Interviewer: The target is methionine--tRNA ligase, with this sequence: MEDVTFDDFKKLDLRVAEIKACEDVKGADRLYHLTIDLGEERHIVAGIKGHYEKEELIGKRIIMVANLAPRTIRGITSHGMLLAASNSDKSSVVLVVADKDIPNGSSVS

The starting antibody Fv, numbered sequentially along each of its heavy (HC) and light (LC) chains, is: VH: QVQLQQSGPRLVRPSQTLSLTCAISGDSVSSFFEEWSWIRQSPSRGLEWLGRTLYATVWWDDYAVSVKSRITVNPDTSRNQFTLQLNSVTPEDTALYYCARTSGDYSEDTGLEEYWGQGTLVTVSS VL: QSALTQPASVSGSPGQSITISCTGTSSNIGKNGYVSWYQQHPDKAPKVLLYEDSKRPSGVSSRFSGSKSGNTASLTISGLQAEDQADYHCSSLASGNTTVFGGGTKLTVL

The predicted pose of the binder on its target:
Amino acid sequence: MEDVTFDDFKKLDLRVAEIKACEDVKGADRLYHLTIDLGEERHIVAGIKGHYEKEELIGKRIIMVANLAPRTIRGITSHGMLLAASNSDKSSVVLVVADKDIPNGSSVS
Amino acid sequence: QVQLQQSGPRLVRPSQTLSLTCAISGDSVSSFFEEWSWIRQSPSRGLEWLGRTLYATVWWDDYAVSVKSRITVNPDTSRNQFTLQLNSVTPEDTALYYCARTSGDYSEDTGLEEYWGQGTLVTVSS
Amino acid sequence: QSALTQPASVSGSPGQSITISCTGTSSNIGKNGYVSWYQQHPDKAPKVLLYEDSKRPSGVSSRFSGSKSGNTASLTISGLQAEDQADYHCSSLASGNTTVFGGGTKLTVL
Repeated sequence: MEDVTFDDFKKLDLRVAEIKACEDVKGADRLYHLTIDLGEERHIVAGIKGHYEKEELIGKRIIMVANLAPRTIRGITSHGMLLAASNSDKSSVVLVVADKDIPNGSSVS
Repeated sequence: QVQLQQSGPRLVRPSQTLSLTCAISGDSVSSFFEEWSWIRQSPSRGLEWLGRTLYATVWWDDYAVSVKSRITVNPDTSRNQFTLQLNSVTPEDTALYYCARTSGDYSEDTGLEEYWGQGTLVTVSS
Repeated sequence: QSALTQPASVSGSPGQSITISCTGTSSNIGKNGYVSWYQQHPDKAPKVLLYEDSKRPSGVSSRFSGSKSGNTASLTISGLQAEDQADYHCSSLASGNTTVFGGGTKLTVL
């Protein structure tokens, strides 16, 4: 895997966002449809069902790539991608979150 | 153009492990939301999906119930390939094995065209 | 036993339309699992005809169309041609993030 330049890293618009709502995606057992707040309302599709229940997601202050090209999955247009960590055998998948309170939409670097 | 090139042994003895490799060109095994599957075909069972790997936020593995205790499908991003490992084979595992990029829950956005490897006939016998 | 039920064989004459059924359960087609259809000529790998129930990949003739209702998906081939003689398979996404196949249908063009 090649090293990335600092200019390449700066292309990512990383933001703090708060999960405001979580819905199942009909017909797709792995997916949640998340409504998030990063200073504006936004919708993303995330493949974390099975690792999190809906209720525990609400209010989490996740880190996301806000400028990922949009994708339409099961009729839902997803704008961005949350970050998660996993162990080597994938038995544990955890969201990357802000350590302390900070406004929704805050830049991450 | 996406191409899948299969390699691996054509004869495996009972109780051994069947290992097959699928090399990808024209795409990446770590492409978001793309599902990489192993499927086999025999006269007695027809087409049988065995398992898949995909990168979607994290890596996911899914396996058919019939082989779940014996199967591993592993991505290898450094070589841009994915592998099948099927443990403790019996003659009933004799089949034509395919790797494929297949449709899945995420495929709507990609406009996913499926691509299949040429197939590898694996015989399990003494 | 295949998880999806297809007729073992169908036949038709050149120029006719034929339909191949693929019937599953509430754990696959019935929960709106995506259905794919494959054409397989002798000694060849399966070729995708339809994915996501009814979408055609580039290069697949509009003579092939698909539909899905309840637990049943259908492949329709219009304007039947001699080269359509092949095996046809269906698959569906299924519960537990799995995929299941039908038993296959042999199409004979008379």

Designer: All structures and outcomes here are computed rather than measured, so real binding may differ.

Interviewer: The first trial is HC T57I, in CDR-H2. How does it fare?

Designer: It ranks lower than the starting design, which remains the baseline. HC Thr57 rests against target Ile48, whereas isoleucine lies against target Ala46, Met81 and Leu82. The larger, hydroxyl-free side chain finds hydrophobic partners, but apparently at the cost of a better placement.

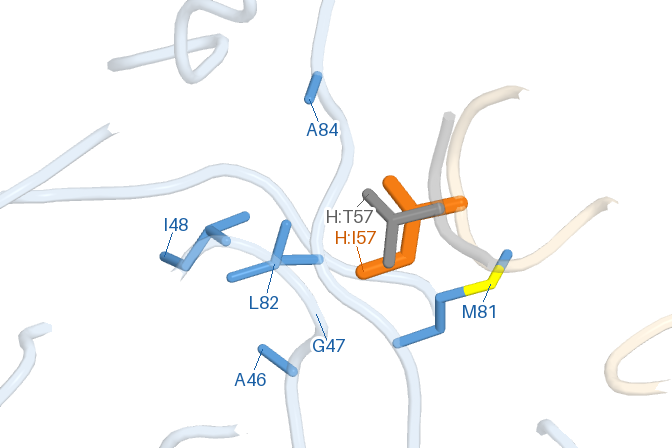
HC T57I is shown with the old side chain in gray, the new one in orange, and target residues including Ala46, Ile48, Met81 and Leu82 in blue. In every panel, a dashed line is a polar contact in that particular model; some don't hold up in repeat predictions, and the text doesn't count them.

Interviewer: What about HC F32L, in CDR-H1?

Designer: Predicted affinity is much higher, and this becomes the baseline. Phenylalanine leans on target Met81, while leucine instead makes a backbone hydrogen bond to target Arg71. Elsewhere, LC Glu52 gains a salt bridge with target Arg74. Leucine's side chain cannot hydrogen-bond, so the benefit may come from how the loop settles without the bulky ring.

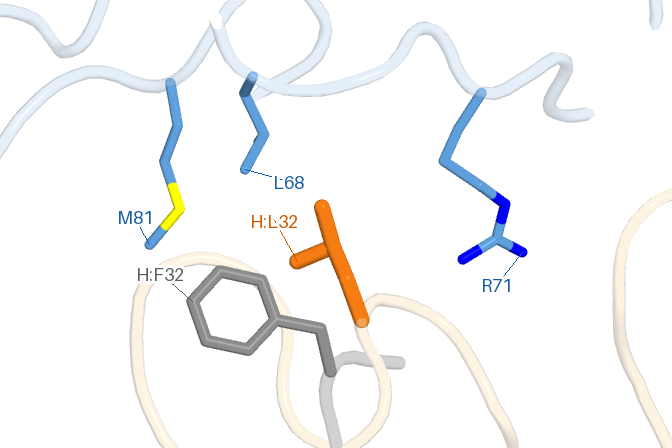
HC F32L is shown with target Leu68, Arg71 and Met81.

Interviewer: What does HC W59Q do in CDR-H2?

Designer: It comes out ahead in the prediction and is carried forward. Tryptophan's packing against target Lys90 gives way to a backbone hydrogen bond with the same residue. HC Val58 and HC Trp60 now also reach that lysine, and HC Trp60 meets target Val93. A slimmer, polar side chain probably lets this stretch sit closer.

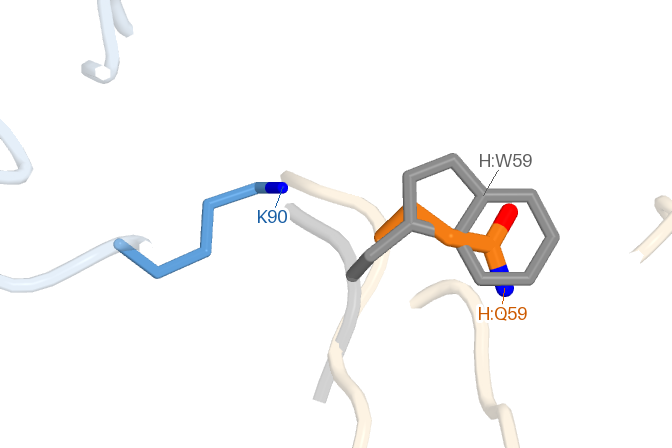
HC W59Q appears beside target Lys90.

Interviewer: And HC A56V, in the same loop?

Designer: It is predicted to be harmless but no improvement, so the baseline keeps alanine. Alanine only grazes target Leu31 and Gly47, while valine sits against that leucine. HC Ser103 gains a hydrogen bond to target Arg74, and LC Lys31 a salt bridge with target Asp29, but HC Thr57 leaves target Ile48. The gains and the loss may cancel.

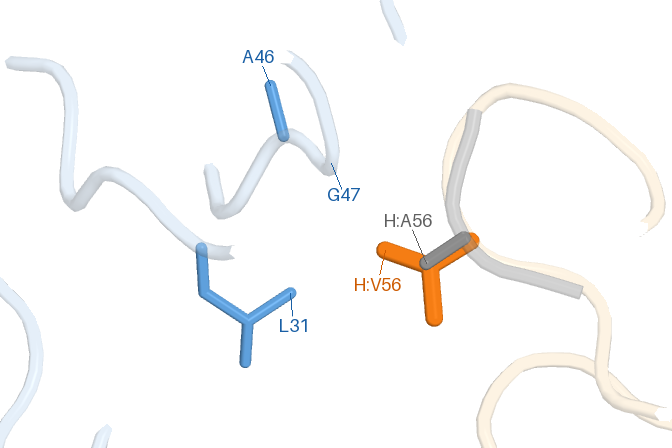
HC A56V is shown with target Leu31, Ala46 and Gly47.

Interviewer: How does HC T57I do on the current baseline?

Designer: It ranks far lower. Here HC Thr57 hydrogen-bonds to the backbone of target Gly47 and nestles against it and target Ile48. Isoleucine has no hydroxyl to offer and contacts target Ala46, Leu82 and Ala84 instead. The antibody shifts, and despite new contacts elsewhere, HC Leu32 and HC Glu34 lose their bonds to target Arg71. Threonine seems to help hold the whole interface in register.

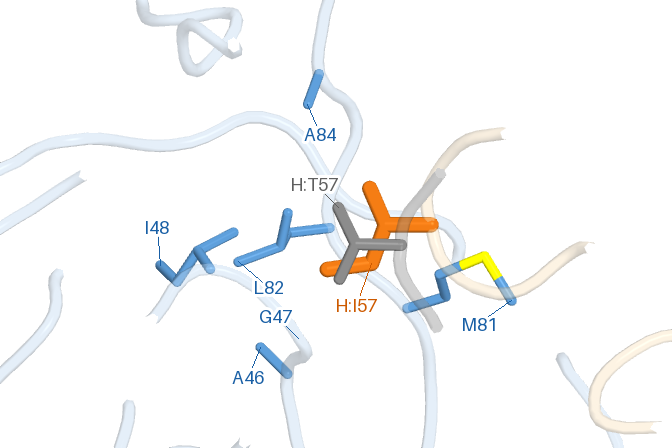
HC T57I appears among target Ala46, Gly47, Ile48, Leu82 and Ala84.

Interviewer: What happens with HC Y55H, also in CDR-H2?

Designer: Predicted affinity is about the same, and tyrosine stays. It only brushes target Met81, and histidine has no consistent target partner. HC Leu32 picks up that methionine, and LC Lys31 pairs with target Asp29. There seems to be little to lose at this position on this baseline.

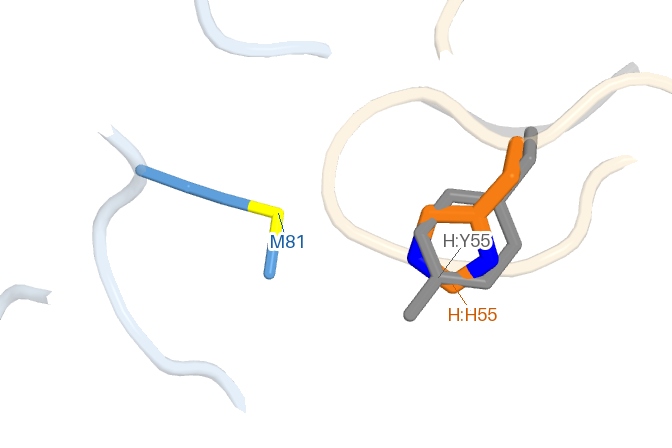
HC Y55H is shown with target Met81.

Interviewer: What about tryptophan, with HC T57W?

Designer: It underperforms badly in silico. The large ring spreads over target Leu31, Val45, Ala46, Gly47, Met81 and Leu82, but threonine's hydrogen bond is gone. The antibody again moves, separating HC Leu32 from target Arg71 and HC Phe33 from target Val45 and Ile73. As with isoleucine, extra hydrophobic contact apparently cannot replace a small polar anchor.

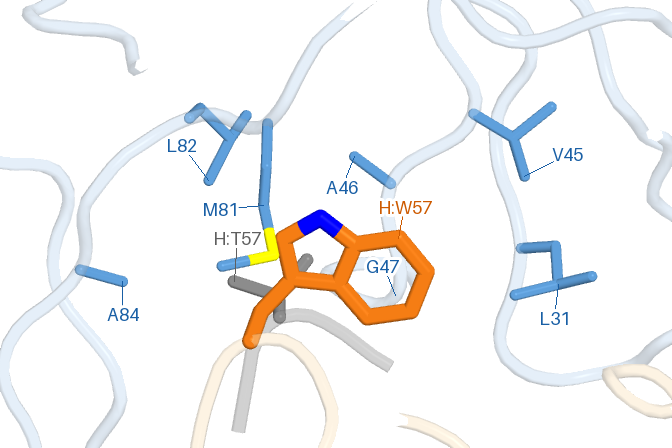
HC T57W appears among target Leu31, Val45, Ala46, Gly47, Met81 and Leu82.

Interviewer: Further along CDR-H2, how does HC W60N compare?

Designer: It comes out behind in the prediction. Tryptophan touches target Arg30, His51, Lys90 and Val93 and hydrogen-bonds to the backbone of target Gly47. Asparagine keeps only the arginine contact, and HC Val58 and HC Gln59 lose their hold on target Lys90. New hydrogen bonds from HC Ala56 and LC Asn97 do not compensate, suggesting that this site needs a side chain with more reach.

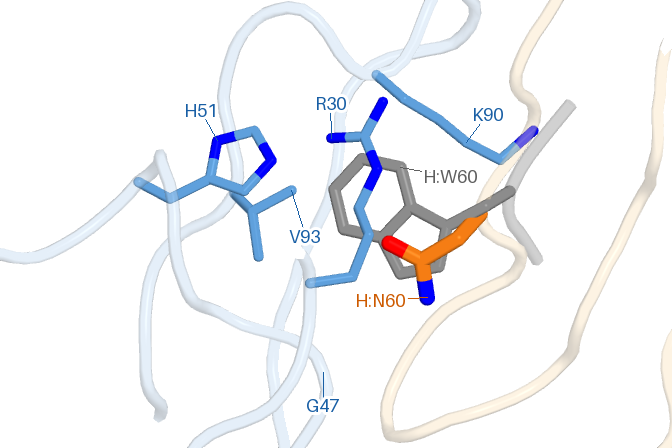
HC W60N is shown with target Arg30, Gly47, His51, Lys90 and Val93.

Interviewer: What comes of combining HC L54F and HC W60Y in that loop?

Designer: The pair outperforms the baseline in silico, and both are carried forward. HC Leu54 has no stable target contact, whereas phenylalanine lies against target Arg30, and aromatic rings often suit arginine's flat, charged group. HC Tyr60 gives up target Val93 but retains target Arg30, Lys90 and the bond to Gly47, adding a hydrogen bond to target His51.

HC Arg52 also gains a salt bridge with target Asp29, while HC Leu32 and HC Tyr55 settle against target Met81. Since the substitutions arrive together, neither can take the credit alone.

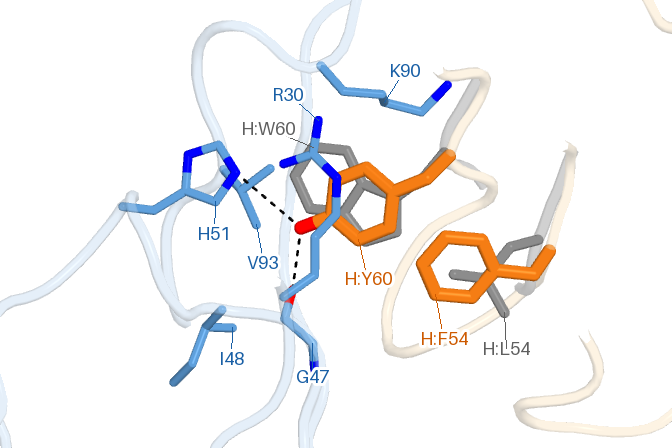
HC L54F and HC W60Y appear with target Arg30, Gly47, Ile48, His51, Lys90 and Val93.

Interviewer: What does the charge reversal LC E52R do in CDR-L2?

Designer: It is predicted to be harmful. On this baseline glutamate only skims target Arg74, and arginine finds no lasting partner. A positive charge may be unwelcome near that target arginine. The effect could also be indirect, since HC Leu32 loses target Met81 and HC Arg52 loses its salt bridge with target Asp29.

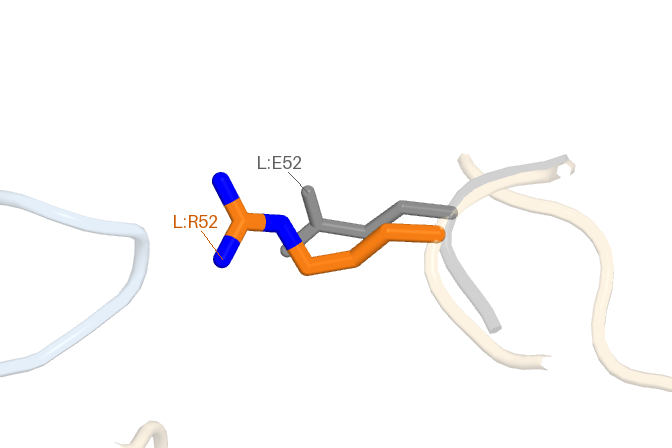
LC E52R is shown with the old binder overlaid on the new pose and no target residue near enough to draw.

Interviewer: And HC Y106Q, in CDR-H3?

Designer: It ranks about level, so the baseline stands. Tyrosine rests on target Arg74, while glutamine makes only glancing contact with target Thr72 and Arg74. Target Asp29 trades its salt bridge with HC Arg52 for one with LC Lys31. The ring's contact appears dispensable.

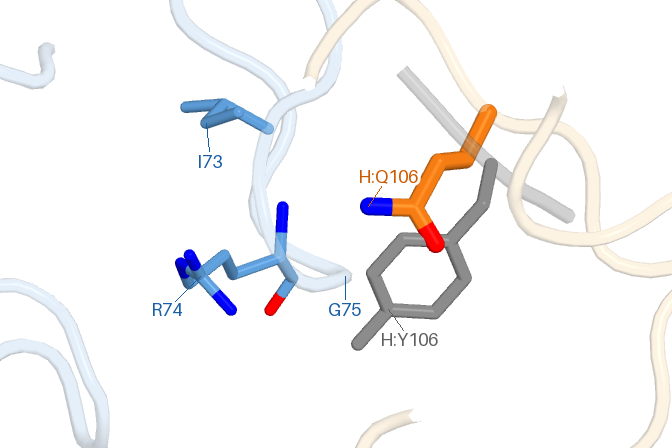
HC Y106Q is shown with target Ile73, Arg74 and Gly75.

Interviewer: Back in CDR-H2, how does HC V58P fare?

Designer: Predicted affinity is lower. Both side chains touch target Lys90 and Val93, so their own contacts do not explain it. Proline restricts the backbone and may reshape the loop. Consistent with that, HC Thr57 loses packing against target Gly47 and HC Tyr55 against target Met81, although other contacts form.

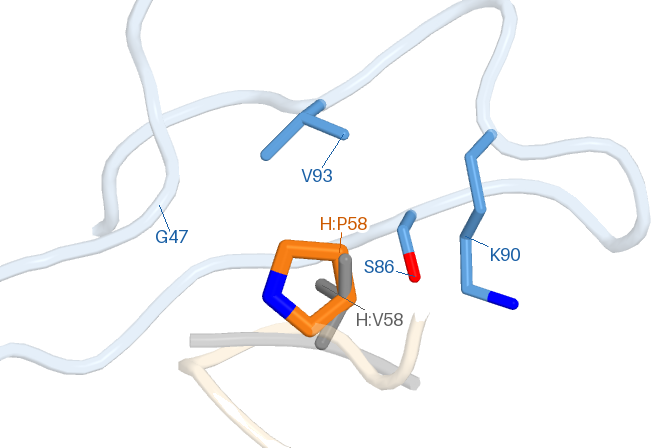
HC V58P appears with target Gly47, Ser86, Lys90 and Val93.

Interviewer: What is the result of HC F54N?

Designer: It ranks lower. Phenylalanine's contact with target Arg30 disappears, and asparagine establishes nothing steady in its place. Nearby, HC Arg52 loses target Asp29 and HC Tyr55 loses target Met81. This supports a role for the ring, though it does not show how the earlier paired gain divides.

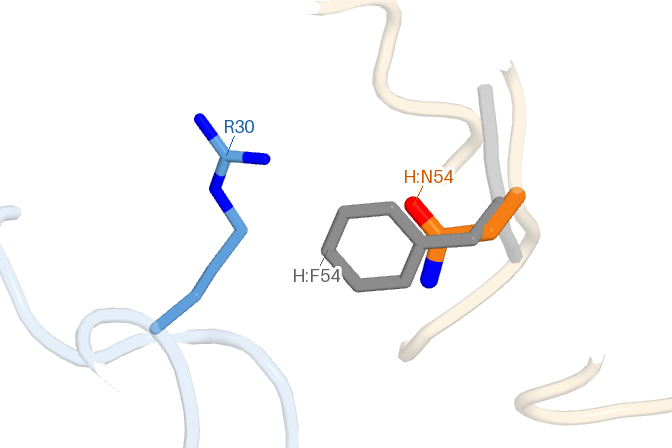
HC F54N is shown with target Arg30.

Interviewer: What about HC F33M in CDR-H1 together with HC Y55F in CDR-H2?

Designer: They come out far behind in the prediction. HC Phe33 fits among target Val45, Arg71, Ile73 and Ser78. Methionine keeps the valine and isoleucine and adds target Leu31, but loses the arginine and serine. HC Phe55 lacks tyrosine's contact with target Met81, and HC Leu32 stops packing against target Arg71. The missing ring, the missing hydroxyl or both could be responsible.

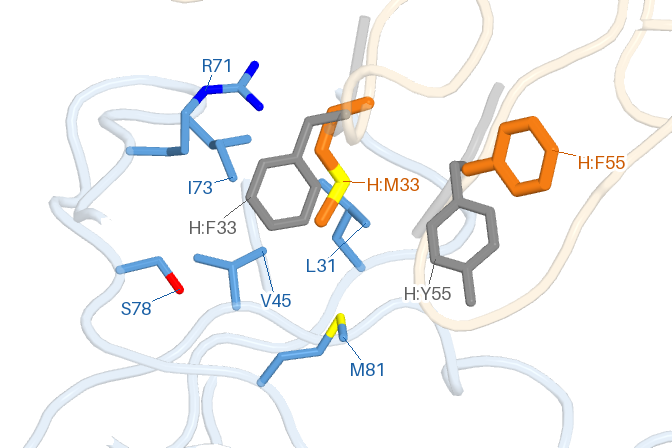
HC F33M and HC Y55F appear with target Leu31, Val45, Arg71, Ile73, Ser78 and Met81.

Interviewer: And HC F33L paired with LC N97S, in CDR-L3?

Designer: That combination underperforms in silico. Like methionine, leucine contacts target Leu31, Val45 and Ile73 but misses target Arg71 and Ser78. LC Asn97 hydrogen-bonds to target Asp29 and Arg30, which the shorter serine scarcely reaches. The recurring pattern suggests that phenylalanine fills its site better, but neither trial isolates it.

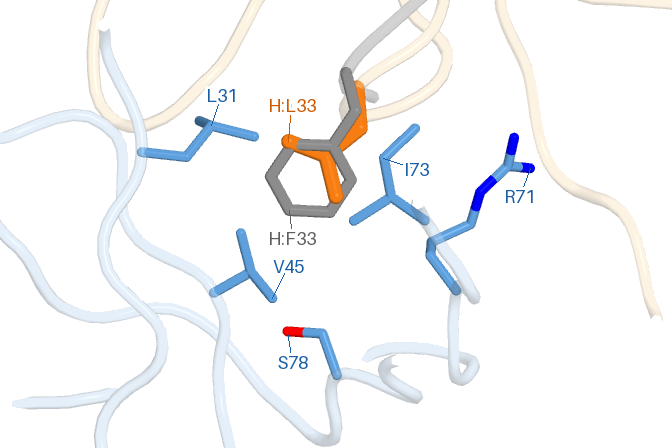
HC F33L is shown with target Leu31, Val45, Arg71, Ile73 and Ser78.

Interviewer: How does HC A56L compare, in CDR-H2?

Designer: It is predicted to be harmful. Leucine presses against target Arg30, Leu31 and Gly47, where alanine makes hardly any contact. However, HC Phe33 loses target Val45 and Ser78, and HC Arg52 loses target Asp29. With valine neutral on an earlier baseline, the site seems to tolerate a little extra bulk before neighboring contacts suffer.

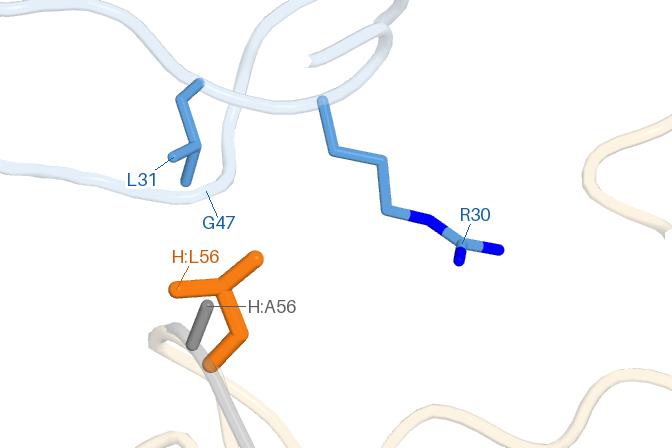
HC A56L appears with target Arg30, Leu31 and Gly47.

Interviewer: What does HC Y106P do in CDR-H3?

Designer: Predicted affinity is essentially unchanged, and tyrosine is retained. Its packing against target Arg74 dwindles to a light touch of proline on target Arg74 and Gly75, again suggesting a tolerant position. LC Asn97 also loses its hydrogen bonds to target Asp29 and Arg30, so those may not be essential.

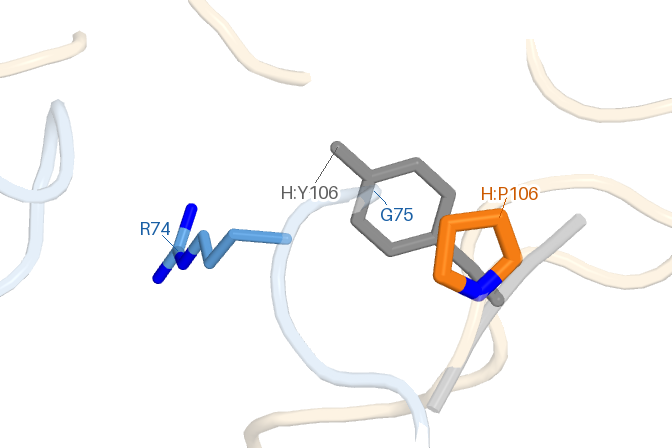
HC Y106P is shown with target Arg74 and Gly75.

Interviewer: Which design is best overall?

Designer: The one carrying HC F32L, HC L54F, HC W59Q and HC W60Y. It ranks far higher than the start, and its interface is predicted with confidence. Its sequence is: VH: QVQLQQSGPRLVRPSQTLSLTCAISGDSVSSLFEEWSWIRQSPSRGLEWLGRTFYATVQYDDYAVSVKSRITVNPDTSRNQFTLQLNSVTPEDTALYYCARTSGDYSEDTGLEEYWGQGTLVTVSS VL: QSALTQPASVSGSPGQSITISCTGTSSNIGKNGYVSWYQQHPDKAPKVLLYEDSKRPSGVSSRFSGSKSGNTASLTISGLQAEDQADYHCSSLASGNTTVFGGGTKLTVL

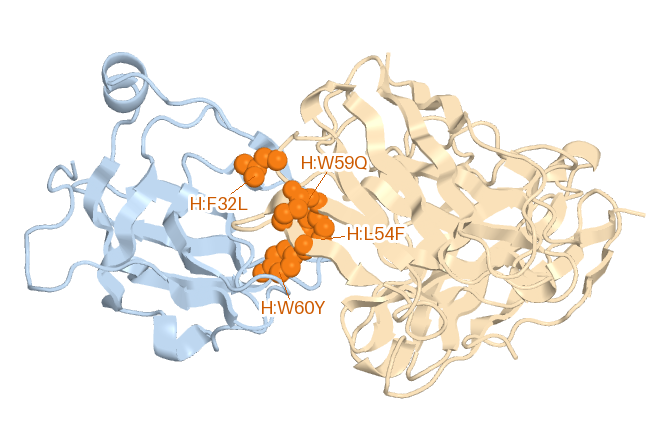
The whole final complex is shown with the target in pale blue, the binder in pale orange and the side chains that differ from the start as orange spheres.

Interviewer: So what does this target want from a binder?

Designer: The predictions favor an interface carried mainly by CDR-H1 and CDR-H2. In CDR-H1, that means aliphatic HC Leu32 and acidic HC Glu34 engaging target Arg71, probably with an aromatic ring at HC position 33 against target Val45 and Ile73.

In CDR-H2, they favor aromatic HC Phe54 against target Arg30, small, hydrogen-bonding HC Thr57 at target Gly47, and HC Val58 with slender, polar HC Gln59 beside target Lys90. HC position 60 suits a ring that can also hydrogen-bond, such as tyrosine. HC position 106, in CDR-H3, is permissive.

They disfavor larger hydrophobic residues at HC position 57, leucine's bulk at HC 56, proline at HC 58, short, polar asparagine at HC 54 or 60, and arginine at LC 52. Added contact at one position appears worthwhile only when the rest of the interface stays seated.